Biochemist: The target is small ribosomal subunit protein bS16 from Oleidesulfovibrio alaskensis: MAVKLRLTRMGNKKRAFYRIIAINSEARREGRPLDYIGYYNPMVDPAEVKIDTEKVQKWLERGAEPTDTVRALLKKNAQ

The starting antibody Fv, numbered sequentially along its heavy (H:) and light (L:) chains, is: VH: QVQLLESGAELARPGASVKLSCKASGYTFTKFPMQWVRQRPGQGLEWIGAINPKDGDTRYSQKFKGKATLTADTSSSTASMQLSSLASEDSAVYYCARMNVIVSYWGQGTSVTVSS VL: DIQMTQSPSSLSASLGGKVTITCKANQDINDKLAWYQHKPGKGPRLLIYYAAVRMSGISSRFSGSGSGRDYSFSISNLEPEDAATYYCLQGYTSSLTFGGGTKLEIK

Folding the sequences together gives this model.
């Protein structure tokens, strides 16, 4: 099972808001995220980020791979 | 609670072989690779290799190919390392560990002393 | 095997001070790097995972940063218990590599 940690776009077409999710990247069917890890709101300054670092560590231990964007968010917000 | 219990100290002569064991408990043994690490006196940590207990797949540091042989017995949740053709530079403390860049569970270490 | 160059190999610093340790990989390791503390008589302790994320219960005095091939680890407001040997560990592939270690003494 190939699991990714990635952003999924929420909100409308004019206002970006993202949830950070764990998802099976090999699933080709309609499937829901395996887990919700946090969110990223770039529409405010400074951008609002909330990350559940315990869930992140749990998924990383299970072999999940973050996308470049999620990796950057983790490093900036790992406090 | 994850626990890794290593076998007792070994004293060996040059040229001999020893087999170290590491019994895992507190987690599903087949879900995670087992790592082996050594530390010679006054030296840093050296990664030896790893075994995936699910399928027996192994990886070795180039330095330890031909020196170390890793096995795992899923029925007893025990990983083992055989060290062959022992020399004085193999005298060290040897750790089993379920560790990587994300998690860290270590055995207590097994001392191996090679003397003539 | 991926090579990890850790520097310095030793350093001495005063209480309340700050130290920085670096590790350079010979290829991009995509933040798959950890920082370990090792004290005599104790098992190695994971402080920082995934280059920058502190383990639960680790003081905010410890921090990690970097990307690609170049990574740094810092300890601020040094305390006596920080005396230890510190290692980076790369895990980009299933073949792990420790840096050579940095022995930190508190004077």
């Amino acid at each position: 099972m190939a699991v990714k940690l990635r952003l999924t776009r929420m909100g409308n077409k004019k206002r970006a808001f993202y949830r950070i999710i764990a998802i099976n990247s090999e699933a080709r069917r309609e499937g829901r995220p395996l887990d919700y890890i946090g969110y990223y709101n770039p529409m405010v300054d400074p951008a609002e980020v909330k990350i559940d670092t315990e869930k992140v560590q749990k998924w990383l231990e299970r072999g999940a791979e973050p996308t470049d964007t999620v990796r950057a968010l983790l490093k900036k917000n790992a406090q | 609670q994850v626990q890794l219990l290593e076998s007792g100290a070994e004293l060996a002569r040059p040229g001999a072989s020893v087999k170290l064991s590491c019994k895992a408990s507190g987690y599903t043994f087949t879900k995670f690779p087992m790592q082996w690490v050594r530390q010679r006196p006054g030296q840093g940590l050296e990664w030896i290799g790893a075994i995936n207990p699910k399928d027996g797949d192994t990886r070795y540091s180039q330095k330890f190919k031909g020196k170390a042989t890793l096995t795992a017995d899923t029925s007893s949740s025990t990983a083992s390392m055989q060290l062959s053709s022992l020399a004085s530079e193999d005298s060290a403390v040897y750790y089993c560990a379920r560790m990587n860049v994300i998690v860290s569970y270590w055995g207590q270490g097994t001392s191996v002393t090679v003397s003539s | 095997d991926i090579q990890m160059t850790q520097s310095p190999s030793s350093l001495s610093a005063s209480l309340g001070g700050k130290v920085t340790i670096t590790c350079k990989a010979n290829q991009d390791i995509n933040d798959k790097l950890a920082w370990y503390q090792h004290k005599p008589g104790k098992g190695p302790r994971l402080l920082i995972y995934y280059a920058a994320v502190r383990m639960s219960g680790i003081s905010s005095r410890f921090s990690g940063s970097g990307s690609g091939r170049d990574y740094s680890f810092s300890i601020s407001n040094l305390e006596p218990e920080d005396a230890a040997t510190y290692y980076c560990l790369q895990g980009y592939t299933s073949s792990l590599t420790f840096g050579g270690g940095t022995k930190l003494e508190i004077k």

Structural biologist: Every structure and outcome here is a computational prediction, and none comes from an assay.

Biochemist: What happens with L:tyrosine 49 to aspartate?

Structural biologist: It is predicted to destabilize the complex severely. L:Tyr49, a framework residue just before CDR-L2, rests against the target's Gln57. The variant cannot be placed reliably on the target, but a short, charged side chain probably cannot replace the ring's broad packing surface.

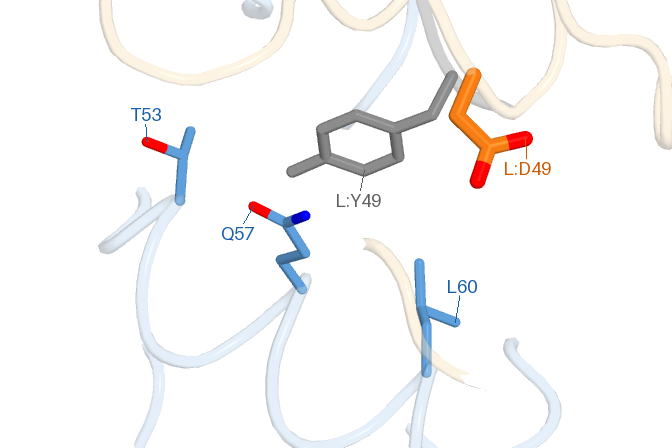
L:tyrosine 49 to aspartate, laid onto the parent's pose near Thr53, Gln57 and Leu60, with the old side chain gray, the new one orange and target residues blue. Dashes in these pictures mark polar contacts in a single prediction; the text counts only contacts that most of the models share.

Biochemist: And L:aspartate 31 to asparagine, in CDR-L1?

Structural biologist: Predicted affinity decreases sharply. L:Asp31 lies against Arg71 and Lys75 on a target helix and forms salt bridges with both. Asparagine keeps the shape without the charge, so although its pose is uncertain, I infer that the charge matters.

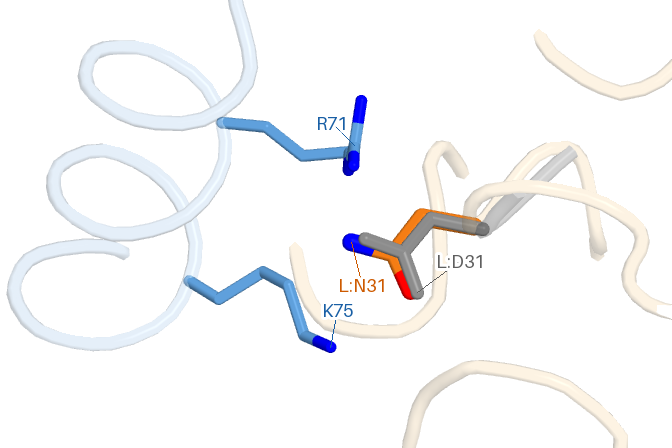
L:aspartate 31 to asparagine, laid onto the parent's pose beside the target's Arg71 and Lys75.

Biochemist: How does L:tyrosine 49 to valine fare?

Structural biologist: It is computed to be highly unfavorable, and no dependable binding mode emerges. Valine is hydrophobic but short and branched, and may not reach the target's Gln57 as the ring does. A nonpolar side chain alone seems insufficient.

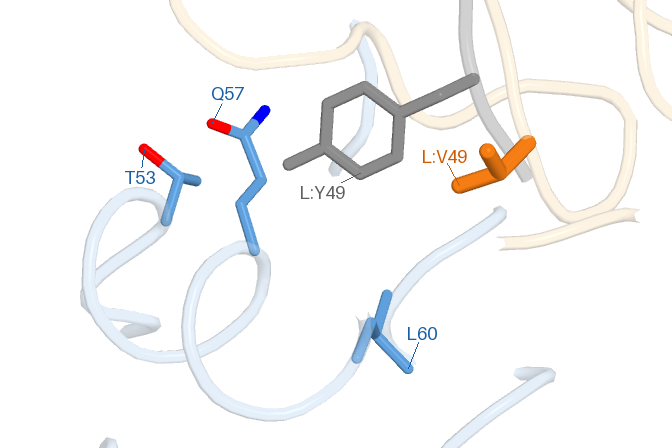
L:tyrosine 49 to valine, with the target's Thr53, Gln57 and Leu60.

Biochemist: What about L:aspartate 31 to serine?

Structural biologist: That is predicted to be very damaging, again with an uncertain pose. Like asparagine, serine can form hydrogen bonds but not salt bridges. Both results suggest that the target's Arg71 and Lys75 need a negative partner.

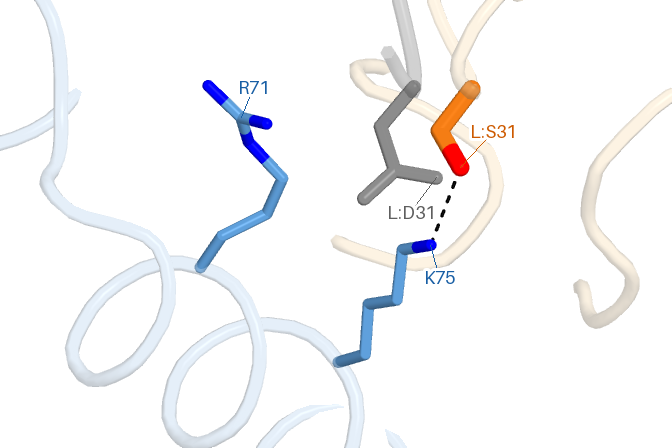
L:aspartate 31 to serine, with the target's Arg71 and Lys75.

Biochemist: What does L:tyrosine 49 to lysine do?

Structural biologist: Predicted affinity decreases steeply, and the model settles on no convincing arrangement. Lysine is long enough to reach the target's Gln57, but it is flexible and charged. The common fault with aspartate and valine is plausibly the missing flat ring.

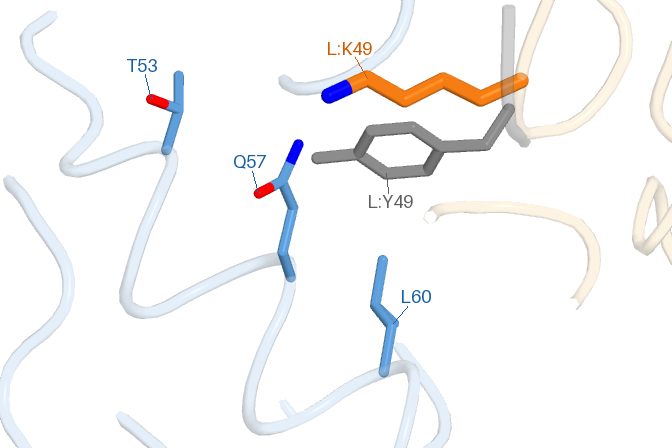
L:tyrosine 49 to lysine, with the target's Thr53, Gln57 and Leu60.

Biochemist: And L:alanine 52 to lysine, in CDR-L2?

Structural biologist: This substitution is predicted to destabilize the complex greatly. The methyl of L:Ala52 sits against the target's Lys75. Lysine would bring bulk and a like charge there, though without a trustworthy pose that explanation is tentative.

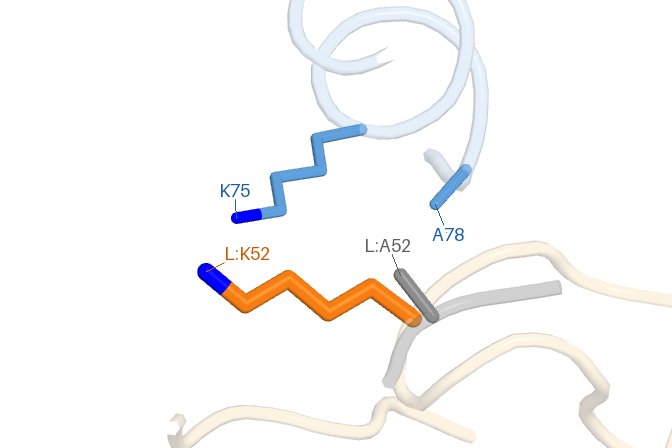
L:alanine 52 to lysine, with the target's Lys75 and Ala78.

Biochemist: How about L:methionine 55 to leucine, in the same loop?

Structural biologist: It is predicted to be tolerated, with little change. L:Met55 packs against the target's Gln57, whereas leucine only grazes it. Either that contact contributes little or a similarly hydrophobic residue suffices. The parent sequence keeps methionine.

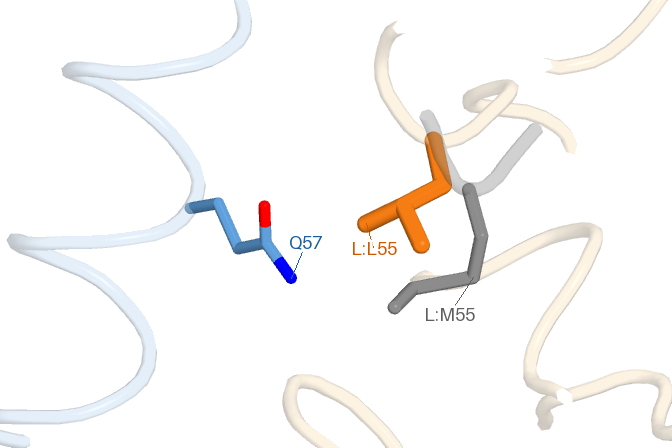
L:methionine 55 to leucine, with the target's Gln57.

Biochemist: What comes of L:alanine 52 to glutamate?

Structural biologist: It is computed to be unfavorable. Glutamate still lies against the target's Lys75 but makes no salt bridge. Meanwhile, L:Tyr50 loses its packing on the target's Leu60, and L:Gly66 loses its backbone hydrogen bond to Lys75. The larger side chain may shift the fit, costing more than the opposite charge offers.

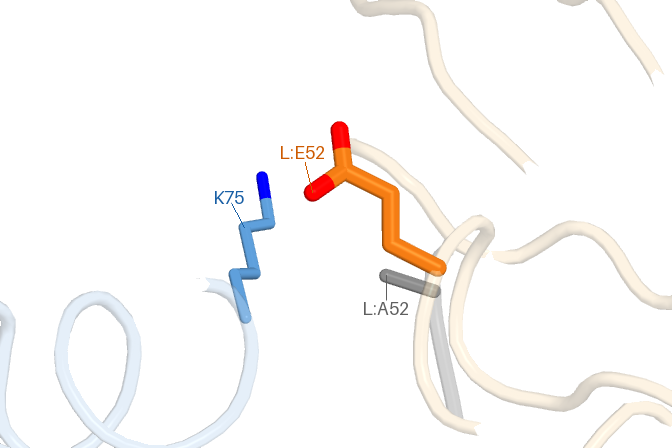
L:alanine 52 to glutamate, with the target's Lys75.

Biochemist: And L:alanine 52 to serine?

Structural biologist: Predicted affinity decreases, and the pose is unresolved. Serine is barely larger than alanine, so bulk cannot explain every result here. All three replacements add polarity, suggesting that a small nonpolar group best suits the hydrocarbon stem of the target's Lys75.

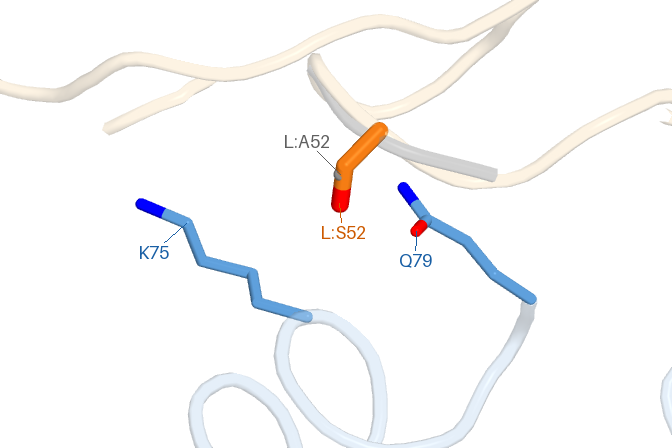
L:alanine 52 to serine, with the target's Lys75 and Gln79.

Biochemist: What happens with H:phenylalanine 32 to tyrosine, in CDR-H1?

Structural biologist: Predicted affinity is essentially unchanged. Either ring leans on the target's Glu61, and the added hydroxyl finds no new target partner. H:Phe32 stays.

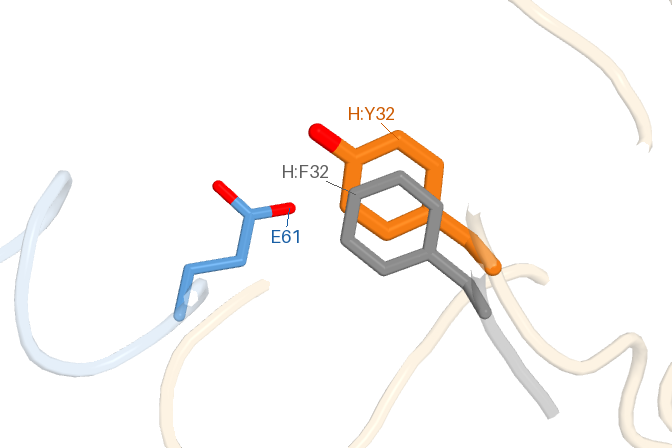
H:phenylalanine 32 to tyrosine, with the target's Glu61.

Biochemist: And L:arginine 54 to leucine, in CDR-L2?

Structural biologist: The substitution is computed to be about neutral. L:Arg54 packs against Gln79, the target's last residue, while leucine just brushes the target's Ala78. Neither the charge nor this peripheral contact appears important. The parent sequence is still the starting one.

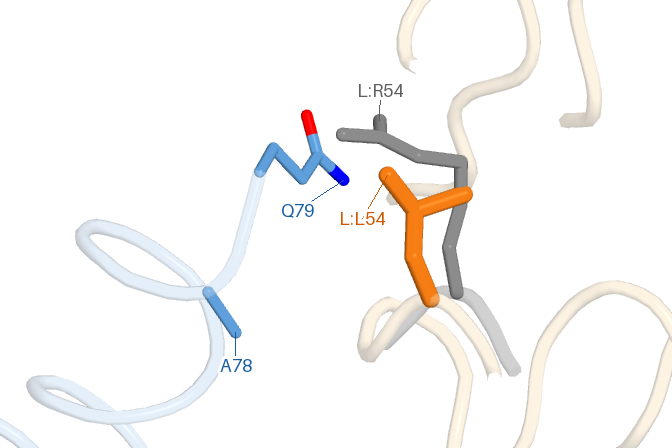
L:arginine 54 to leucine, with the target's Ala78 and Gln79.

Biochemist: What does H:isoleucine 102 to proline do in CDR-H3?

Structural biologist: It is predicted to stabilize the complex substantially, and this variant becomes the parent sequence. Isoleucine packs on the target's Leu60 and Glu61 and makes a backbone hydrogen bond to Gln57. Proline, which has no backbone NH, loses that bond but packs against all three. Its ring may hold the loop in a shape that fits this helix.

Other contacts shift too. H:Lys31 gains a hydrogen bond to the backbone of the target's Arg62, while H:Phe32's packing and H:Arg98's salt bridge with Glu61 disappear. L:Asn30 now bonds to the target's Arg71 through backbone, and L:Lys32 comes near that arginine despite their like charges. The gain may therefore reflect the overall fit more than any single contact.

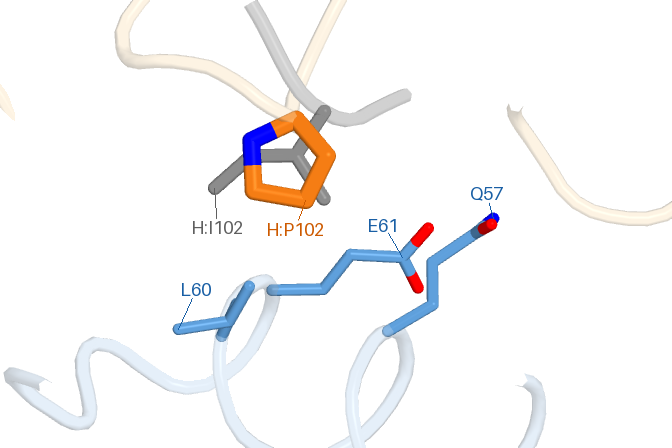
H:isoleucine 102 to proline, with the target's Gln57, Leu60 and Glu61.

Biochemist: On that background, how does L:tyrosine 49 to glycine fare?

Structural biologist: It is predicted to be severely damaging. In this parent the tyrosine packs on the target's Leu60, and glycine keeps no lasting contact. H:Pro102 also loses the target's Gln57, L:Tyr50 loses Leu74, and H:Lys31 loses its bond to Arg62. New hydrogen bonds from H:Arg98 and L:Arg54 to the target's backbone, and packing of L:Ser56 on Gln57, do not compensate. The ring seems to support the surrounding interface as well.

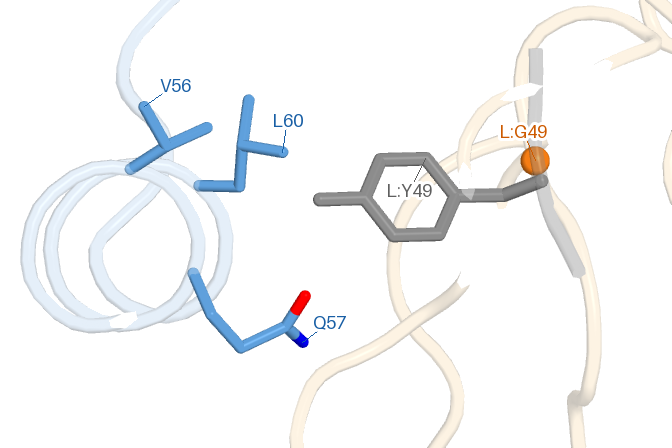
L:tyrosine 49 to glycine, with the target's Val56, Gln57 and Leu60.

Biochemist: What about H:tyrosine 105 to asparagine, at the end of CDR-H3?

Structural biologist: It is predicted to be advantageous and is carried forward. Neither residue touches the target consistently, so direct contacts do not explain the result. L:Tyr50 does gain packing on the target's Leu60, perhaps through a small adjustment in how the antibody sits.

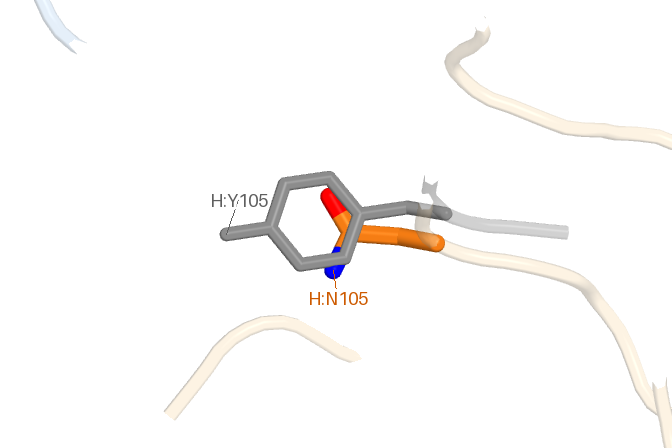
H:tyrosine 105 to asparagine, with no target residue near enough to be drawn.

Biochemist: And L:serine 56 to leucine, in CDR-L2?

Structural biologist: Predicted affinity increases, so leucine joins the parent sequence. Serine offers only a backbone hydrogen bond to the target's Gln57. Leucine keeps it and adds packing on Thr53, Glu54 and Gln57 along that helix. Even polar residues have nonpolar carbons, and covering those probably accounts for the gain.

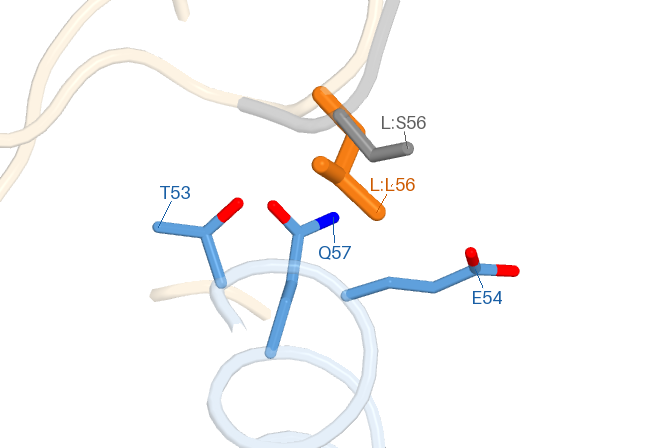
L:serine 56 to leucine, with the target's Thr53, Glu54 and Gln57.

Biochemist: What happens with L:valine 53 to tyrosine, in the same loop?

Structural biologist: It is computed to be strongly unfavorable, and the parent sequence keeps valine. L:Val53 packs on the target's Leu74. Tyrosine touches Leu74 too and extends to the target's Val56 and Ala78, so the contacts alone do not explain the loss. The ring may crowd the space between the helices or bury its hydroxyl without a partner.

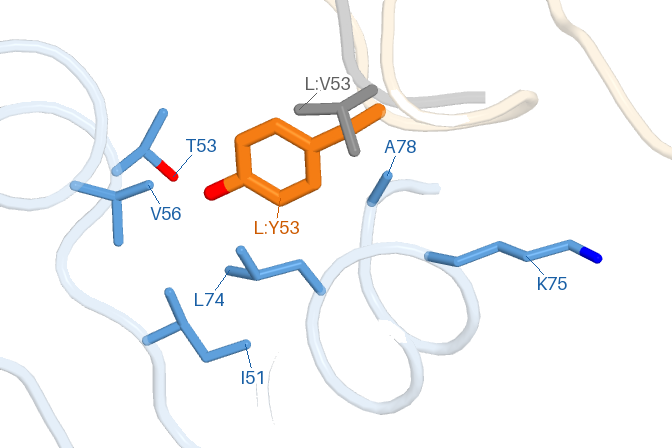
L:valine 53 to tyrosine, with the target's Ile51, Thr53, Val56, Leu74, Lys75 and Ala78.

Biochemist: Which design comes out best overall?

Structural biologist: The one combining H:isoleucine 102 to proline, H:tyrosine 105 to asparagine and L:serine 56 to leucine. Its predicted affinity is far higher than the starting design's, and its interface is modelled with confidence: VH: QVQLLESGAELARPGASVKLSCKASGYTFTKFPMQWVRQRPGQGLEWIGAINPKDGDTRYSQKFKGKATLTADTSSSTASMQLSSLASEDSAVYYCARMNVPVSNWGQGTSVTVSS VL: DIQMTQSPSSLSASLGGKVTITCKANQDINDKLAWYQHKPGKGPRLLIYYAAVRMLGISSRFSGSGSGRDYSFSISNLEPEDAATYYCLQGYTSSLTFGGGTKLEIK

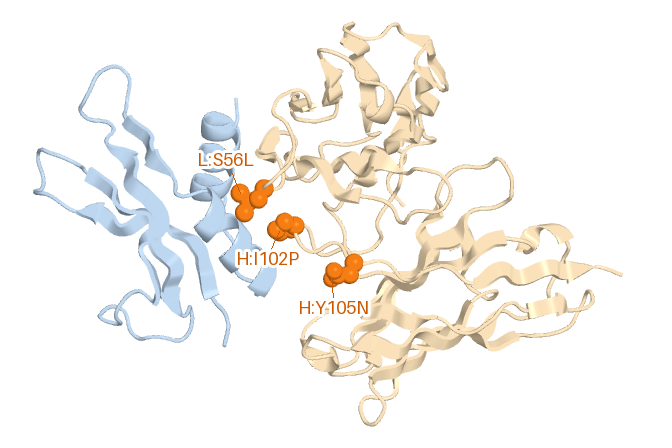
The whole final complex, with the target pale blue, the binder pale orange and the side chains that differ from the start as orange spheres.

Biochemist: So what does this target want from a binder?

Structural biologist: The predictions favor close packing across two target helices, plus a well-placed negative charge. On the helix running from Thr53 to Arg62, they favor rigid H:Pro102 against Gln57, Leu60 and Glu61, the aromatic ring of L:Tyr49 on Leu60, and hydrophobic L:Leu56 over Thr53, Glu54 and Gln57. L:Tyr50, never varied, spans the helices from Leu60 to Arg71 and Leu74.

On the second helix, they favor acidic L:Asp31, which retains its salt bridge to the target's Lys75, and compact nonpolar residues nearby: L:Val53 on Leu74, and L:Ala52, which ends up against Gln79 just past the helix. Away from the target, H:Asn105 is preferred to tyrosine, while conservative changes at H:Phe32 and L:Met55, and leucine for L:Arg54, make little difference.

They argue against removing the ring of L:Tyr49, neutralizing L:Asp31, making L:Ala52 polar or charged, and putting a bulky tyrosine in place of L:Val53.